The target was the putative HTH-type transcriptional regulator YgaV from Pseudomonadota.

Target sequence: MTSSCCAPAALPAAAIDTDDLAALCKAIGHPARLQLLRHLIKHGDCYFGSLADVLPLAASTISKHVSILKEAGLIEGSSDVQRVCYCVRPERLAQLKAMIGAL

Starting minibinder sequence: SPEKEEKLRKELLKEMKEVAEKLPEKYRKKMEELLKFIEREGEKPEEKKMSVKEAIKFARFFLKYVRRHLGKMPAVERGLEILDRIEKKLN

A model of the two together, with the target as the first chain:
């Protein structure tokens, strides 16, 4: 069976918003933020619990990384000091993948 | 009151389990994890129990996330209505 192909996937190269792509790349351009995203994706796109169990970092540092991902629109969530619920935004992740694929 | 809060927590968990059963497998499993998290965090002695208000916030967040992914679904809309109703009983 041939691949059915056609997720409407890749943007044409002329349609890539390079400023937006650069901002997304900056947002994921840190090992801890990549580890967080991979953890979310591995666990069904959402995590409920304490991020200290995922990243060996101080709470304030984790909060900063989370804020960067949230500001880029890659994750969304609700939290207090002890408890978090974060999910990947699937449409935003798809946009990133499409732009990368259209380079 | 403590008795009212515990009654509403049990109602929330029961109703949301029924909603979860009507979701596609990926989201059903994730909602079941959320409900276990809500239940477990309400029992930890070294932390404040998760309030019903906080539990509603997390459940509402997840149902809205599902709606963004899958579009309008009767089960999700029913679940959101249930959460609104439980929240009104808190006030």
């Amino acid at each position: 069976m041939t691949s059915s192909c056609c997720a409407p996937a890749a943007l044409p190269a002329a349609a890539i918003d390079t400023d937006d792509l650069a901002a997304l790349c900056k947002a994921i351009g840190h090992p801890a933020r990549l580890q967080l995203l991979r953890h979310l994706i591995k666990h069904g796109d959402c995590y409920f619990g304490s991020l200290a169990d995922v990243l060996p970092l101080a709470a304030s540092t984790i909060s900063k990384h989370v804020s960067i991902l949230k500001e880029a629109g890659l994750i969304e969530g609700s939290s207090d000091v002890q408890r978090v619920c974060y999910c990947v935004r699937p449409e935003r992740l798809a946009q990133l993948k499409a732009m990368i694929g259209a380079l | 009151s403590p008795e009212k809060e515990e009654k509403l927590r049990k109602e929330l968990l029961k109703e949301m389990k029924e909603v979860a059963e009507k979701l596609p497998e990926k989201y059903r499993k994730k909602m079941e994890e959320l409900l276990k998290f809500i239940e477990r965090e309400g029992e930890k002695p070294e932390e404040k129990k998760m309030s019903v208000k906080e539990a509603i916030k997390f459940a509402r967040f997840f149902l809205k996330y599902v709606r963004r992914h899958l579009g309008k679904m009767p089960a999700v809309e029913r679940g959101l209505e249930i959460l609104d109703r439980i929240e009104k009983k808190l006030n």

All structures and binding effects here were computed rather than measured, and may be mistaken.

## Trial 1: F61->H

Binder F61, in helix 3, lay against target E76, G77, C85 and C87. The prediction was that F61->H would compromise binding relative to the starting design, which remained the reference, the best design so far.

The histidine hydrogen-bonded to target E76 and touched C87 and R89, but left G77 and C85. The binder also shifted, losing the salt bridge from its K26 to target D45 and some packing by its K30. A smaller, more polar ring probably covered this patch less well.

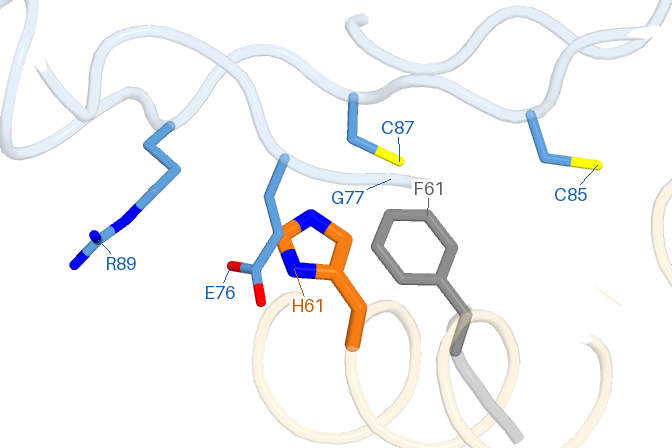
F61->H beside target E76, G77, C85, C87 and R89, with the old side chain gray, the new one orange and target residues blue. In every panel, a dashed line is a polar contact in that particular model; some don't hold up in repeat predictions, and the text doesn't count them.

## Trial 2: L34->V

Binder L34, in helix 2, rested on target F48. When L34->V was introduced into the reference, predicted binding declined, and the swap was dropped.

The variant could not be placed reliably on the target, so its contacts were unknown. Valine is shorter than leucine and less suited to a helix, and may have failed to reach the aromatic ring.

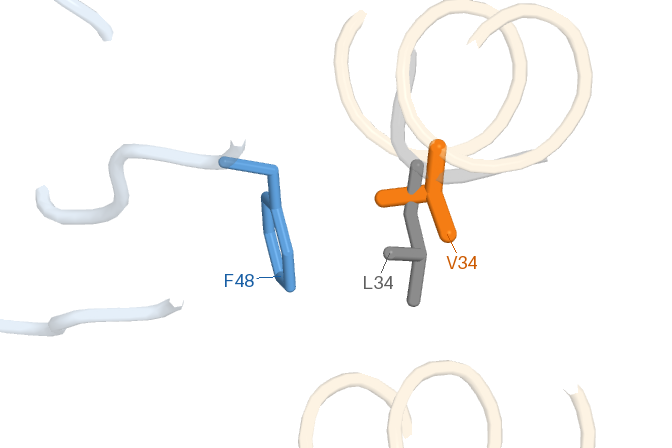
L34->V beside target F48.

## Trial 3: F62->Y

Binder F62, in helix 3, touched target C46. The verdict on F62->Y: probably a better binder, as modeled. This variant became the reference.

Tyrosine kept the contact with target C46 and also reached F48. Its hydroxyl lengthens the side chain while preserving the ring, which may have filled the space beside these residues more fully.

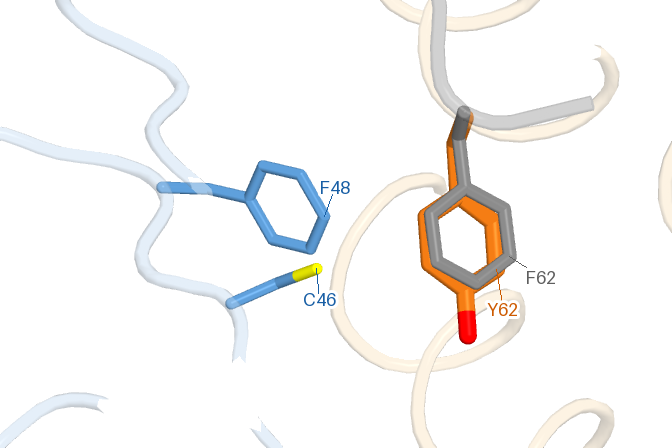
F62->Y beside target C46 and F48.

## Trial 4: F58->W

In the reference, binder F58 in helix 3 sat against target R83 and C85. With F58->W, recognition of the target was expected to deteriorate, so phenylalanine stayed.

Tryptophan touched target S78 and C85 but no longer lay against R83. The larger double ring probably could not settle into the space that suited phenylalanine.

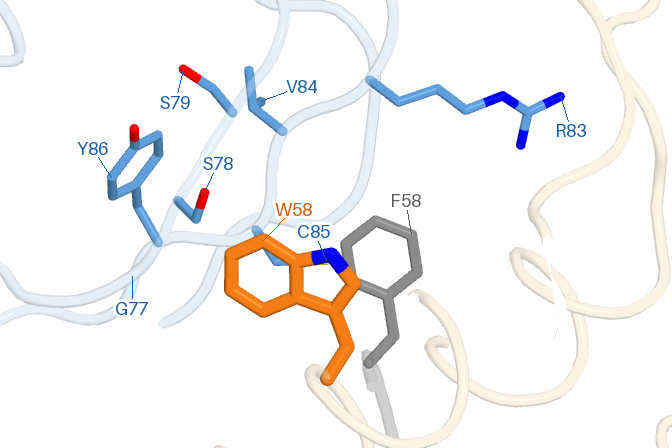
F58->W among target residues including S78, R83 and C85.

## Trial 5: L34->K

This swap put a charged side chain where binder L34 met target F48. Under L34->K, predicted binding was far worse, and leucine was retained.

No dependable arrangement of the complex emerged. Burying a charge without a partner is costly, which could explain the large loss. Together with the valine result, this suggested that the position needed both hydrophobic character and sufficient reach.

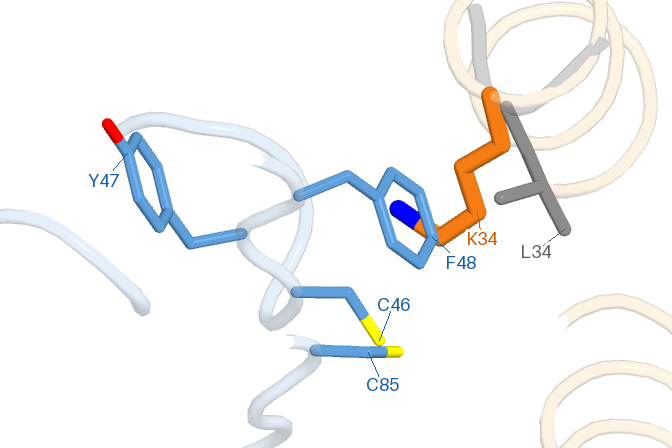
L34->K, overlaid on the reference's bound position, near target C46, Y47, F48 and C85.

## Trial 6: K57->E/F61->Y

In binder helix 3, K57 grazed target S78, while F61 covered target E76, G77, C85 and C87. Modeling suggested that, upon K57->E/F61->Y, the binder lost affinity for the target. Neither swap was kept.

The glutamate made no lasting target contact. The tyrosine preserved the old ring's contacts and added a hydrogen bond to the backbone of target E76. These contacts did not readily explain the loss, and the effects of the two swaps could not be separated.

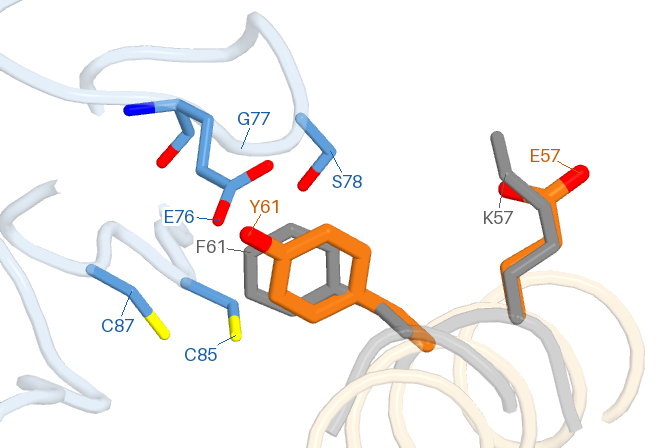
K57->E/F61->Y beside target E76, G77, S78, C85 and C87.

## Trial 7: Y65->R/H69->L

Binder Y65, in helix 3, touched target C46, E76 and C87 and hydrogen-bonded to the backbone of V88. A turn further on, binder H69 rested on target P90. Making Y65->R/H69->L was predicted to improve binding, and both swaps entered the reference.

Arginine kept the contacts with target C46, C87 and V88 and formed a salt bridge with E76. Leucine stayed on target P90, and binder R68 gained a salt bridge with target E91. Better charge pairing and a nonpolar partner for proline were both plausible reasons, but neither swap was tested alone.

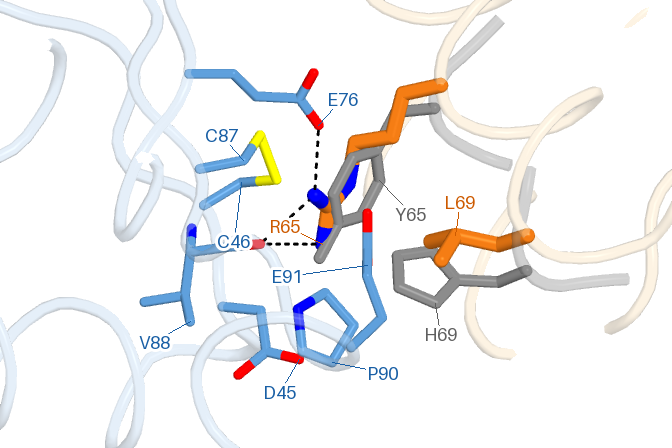
Y65->R/H69->L among target residues including C46, E76, C87, V88, P90 and E91.

## Trial 8: P74->E

Binder P74, in helix 4, had no persistent contact with the target. When P74->E was introduced, predicted binding held steady, and the reference was unchanged.

Glutamate did not engage the target either. The position probably lay too far from the interface for its chemistry to matter much.

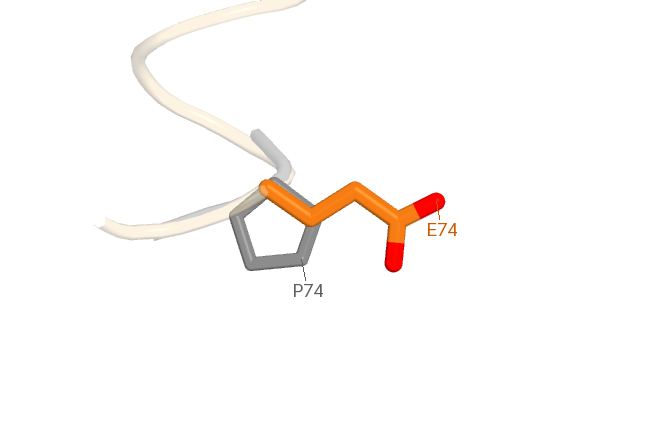
P74->E, with no target residue near enough to be drawn.

## Trial 9: F61->T

Binder F61 now spanned target E76, G77, S78, C85 and C87. The computed verdict on F61->T: probably a far worse binder. The swap was discarded.

Threonine touched target G77 and hydrogen-bonded to S78, but lost E76 and both cysteines. As with histidine, a new hydrogen bond apparently could not replace a broad hydrophobic ring lying across the target's strands.

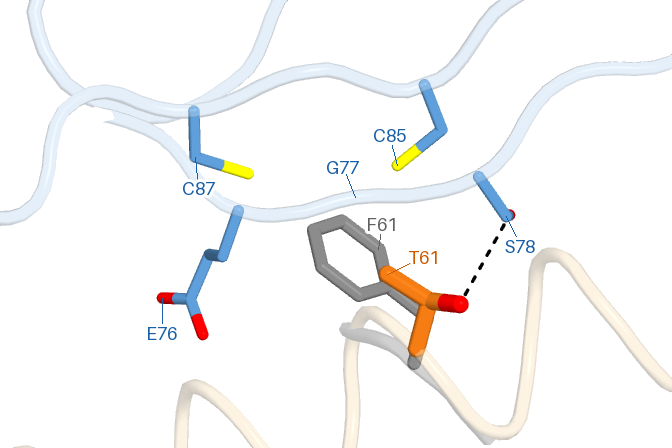
F61->T beside target E76, G77, S78, C85 and C87.

## Trial 10: K30->Q/F61->I

Binder K30, in helix 2, hydrogen-bonded to the backbone of target H43 and C46 and lay along G44, C46 and F48. Binder F61 still covered target E76, G77, S78, C85 and C87. With K30->Q/F61->I, recognition was expected to deteriorate sharply, and the pair was dropped.

Glutamine made only a hydrogen bond to the backbone of target G44, and isoleucine reached only target G77 and S78. Binder R65 also lost touch with target C46. Either swap could have been costly, since each left a shorter side chain covering less of the target.

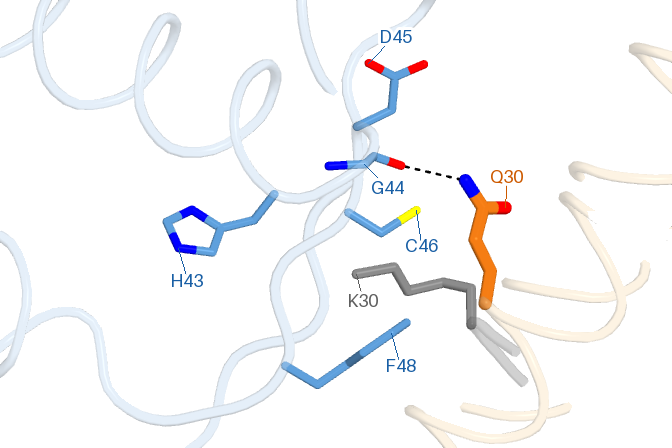
K30->Q beside target H43, G44, D45, C46 and F48.

## Trial 11: E54->R

Binder E54, in helix 3, formed a salt bridge with target R83 but also sat against target D80, another negative charge. Under E54->R, modeled binding was essentially unaffected, so the reference kept glutamate.

Arginine paired with target D80 and hydrogen-bonded to the backbone of S79, while the backbone of binder R40 gained a hydrogen bond to target R83. With opposite target charges close together, the reversal probably traded one salt bridge for another of similar value.

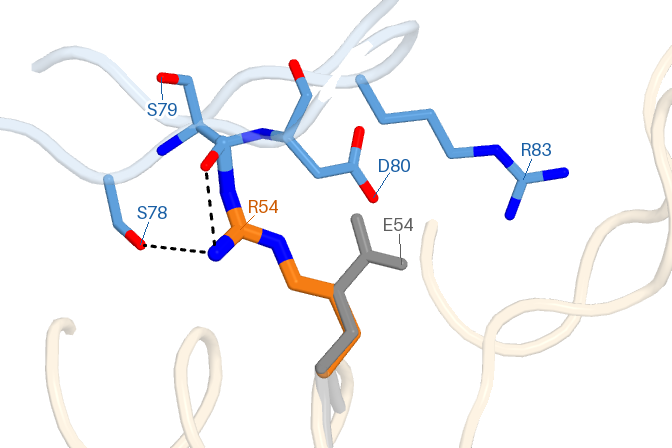
E54->R beside target S78, S79, D80 and R83.

## Trial 12: K49->E

Binder K49, in the loop between helices 2 and 3, only brushed target R83. Modeling suggested that, upon K49->E, the binder retained about the same affinity. The swap was not carried forward.

Glutamate's contact with target R83 was just as marginal. Although the charges were now complementary, no salt bridge formed, which probably explained the lack of effect.

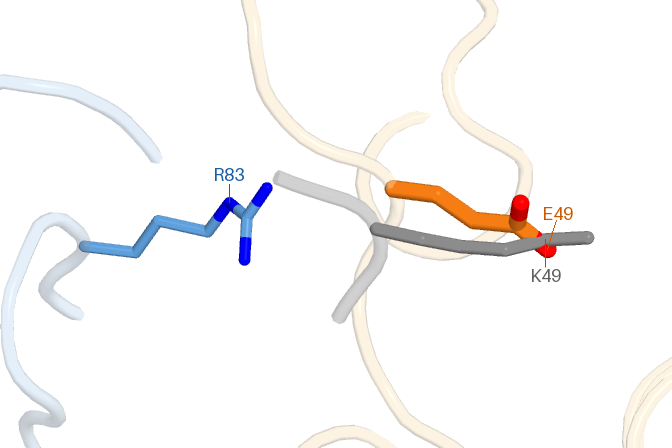
K49->E beside target R83.

## Trial 13: K36->R

Binder K36, in helix 2, made no sustained contact with the target. The prediction was that binding would improve if K36->R were made, and this variant became the reference.

Arginine had no regular target partner either, so the contacts did not explain the gain. An indirect effect on the binder's own helix was possible, but remained a guess.

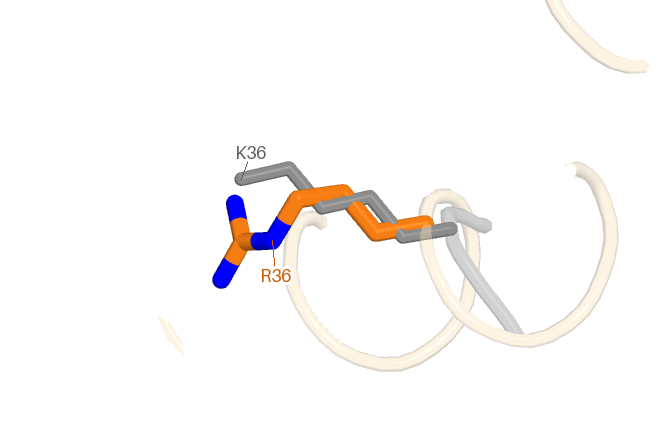
K36->R, with no target residue close enough to appear.

## Trial 14: K30->R/R65->P

Binder K30 held the backbone of target H43 and C46, while binder R65 engaged target C46, E76, C87 and V88. When K30->R/R65->P was introduced, predicted binding declined steeply, and neither swap survived.

The complex was too uncertain for contacts to be assigned. Proline lacks the backbone hydrogen that a helix needs and cannot form a salt bridge, making it a natural suspect. The swap at binder position 30 may also have contributed.

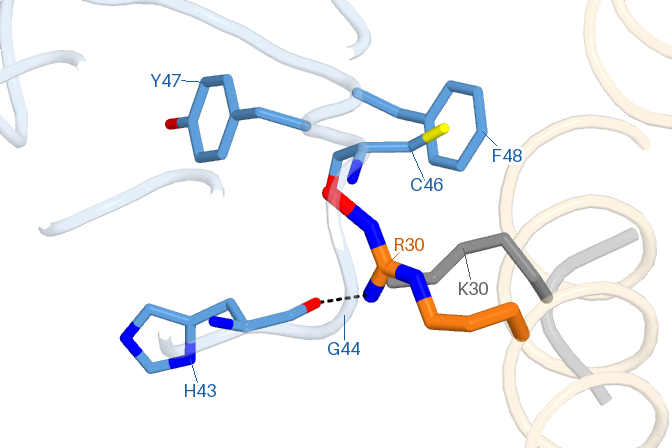
K30->R near target H43, G44, C46, Y47 and F48.

## Trial 15: K57->L

In this reference, binder K57 lay against target S78 and hydrogen-bonded to the backbone of S79. The modeled verdict on K57->L: probably a worse binder. Lysine stayed.

Leucine merely skimmed target S78, and binder E41 lost its packing and salt bridge with target R83. The site seemed to favor a long side chain able to donate a hydrogen bond, which neither leucine nor the earlier glutamate could supply.

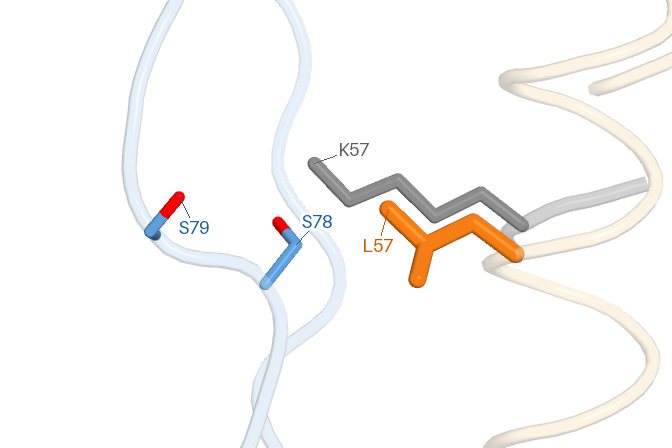
K57->L beside target S78 and S79.

## Trial 16: K30->R/L69->Q

Binder K30 contacted target H43, G44, C46 and F48, and binder L69 rested on target P90. With K30->R/L69->Q, recognition was expected to deteriorate greatly, so the reference stood.

Arginine kept lysine's contacts and added a hydrogen bond to the backbone of target G44, but glutamine hardly reached target P90. Salt bridges from binder E41 to target R83 and from binder R68 to target E91 disappeared. These losses may have outweighed the added bond, although neither swap could be blamed alone.

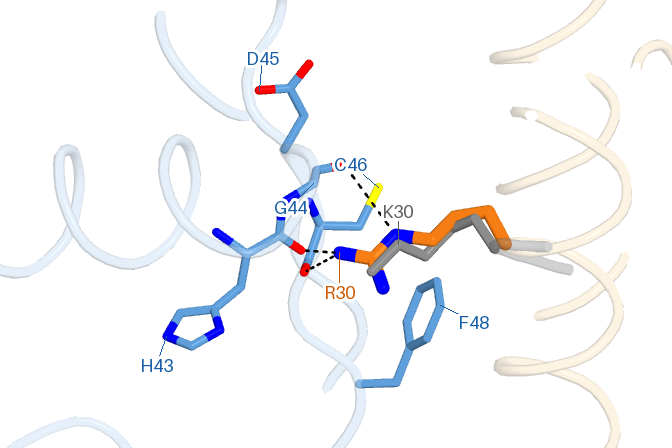
K30->R beside target H43, G44, D45, C46 and F48.

## What the predictions favored

The best design carried K36->R/F62->Y/Y65->R/H69->L. It was predicted to bind far better than the start, with a confidently modeled interface.

Final sequence: SPEKEEKLRKELLKEMKEVAEKLPEKYRKKMEELLRFIEREGEKPEEKKMSVKEAIKFARFYLKRVRRLLGKMPAVERGLEILDRIEKKLN

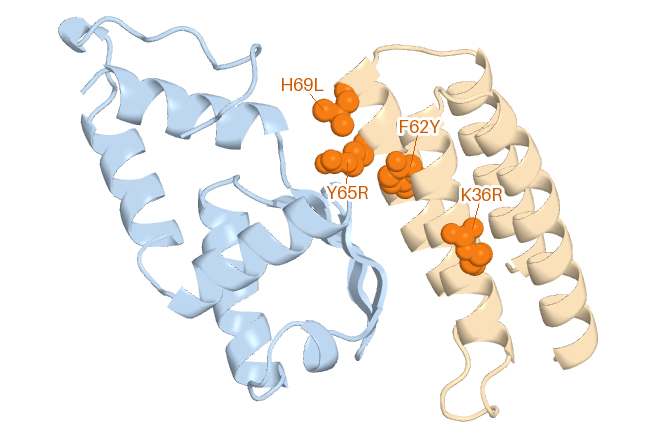
The final complex, with the target pale blue, the binder pale orange and side chains that differ from the start as orange spheres.

The predictions favored a hydrophobic center on binder helices 2 and 3. Binder L34 and F37 met target F48, while binder F58 and F61 covered the target's strands around C85. Leucine at 34 and phenylalanine at 58 and 61 beat every alternative tried. Tyrosine was preferred at binder position 62, although it was not among the final model's steady contacts, and arginine at 36 helped for unclear reasons.

Around that center, the favored design used long, charged side chains. Binder K30 and K57 hydrogen-bonded to the target backbone, binder E41 paired with target R83, and binder R65 and R68 met target E76, with the latter also reaching target E91. Nonpolar binder L69 covered target P90. The evidence for binder positions 30, 65 and 69 came only from paired swaps, and 37, 41 and 68 were never varied. Binder positions 49, 54 and 74 tolerated the charge changes tried.

On the binder, the predictions argued against shortening or charging L34, enlarging F58, removing the hydrogen-bond donor at 57 and, less certainly, placing proline in helix 3. They also disfavored giving up the phenylalanine at 61, even when its replacement gained a hydrogen bond.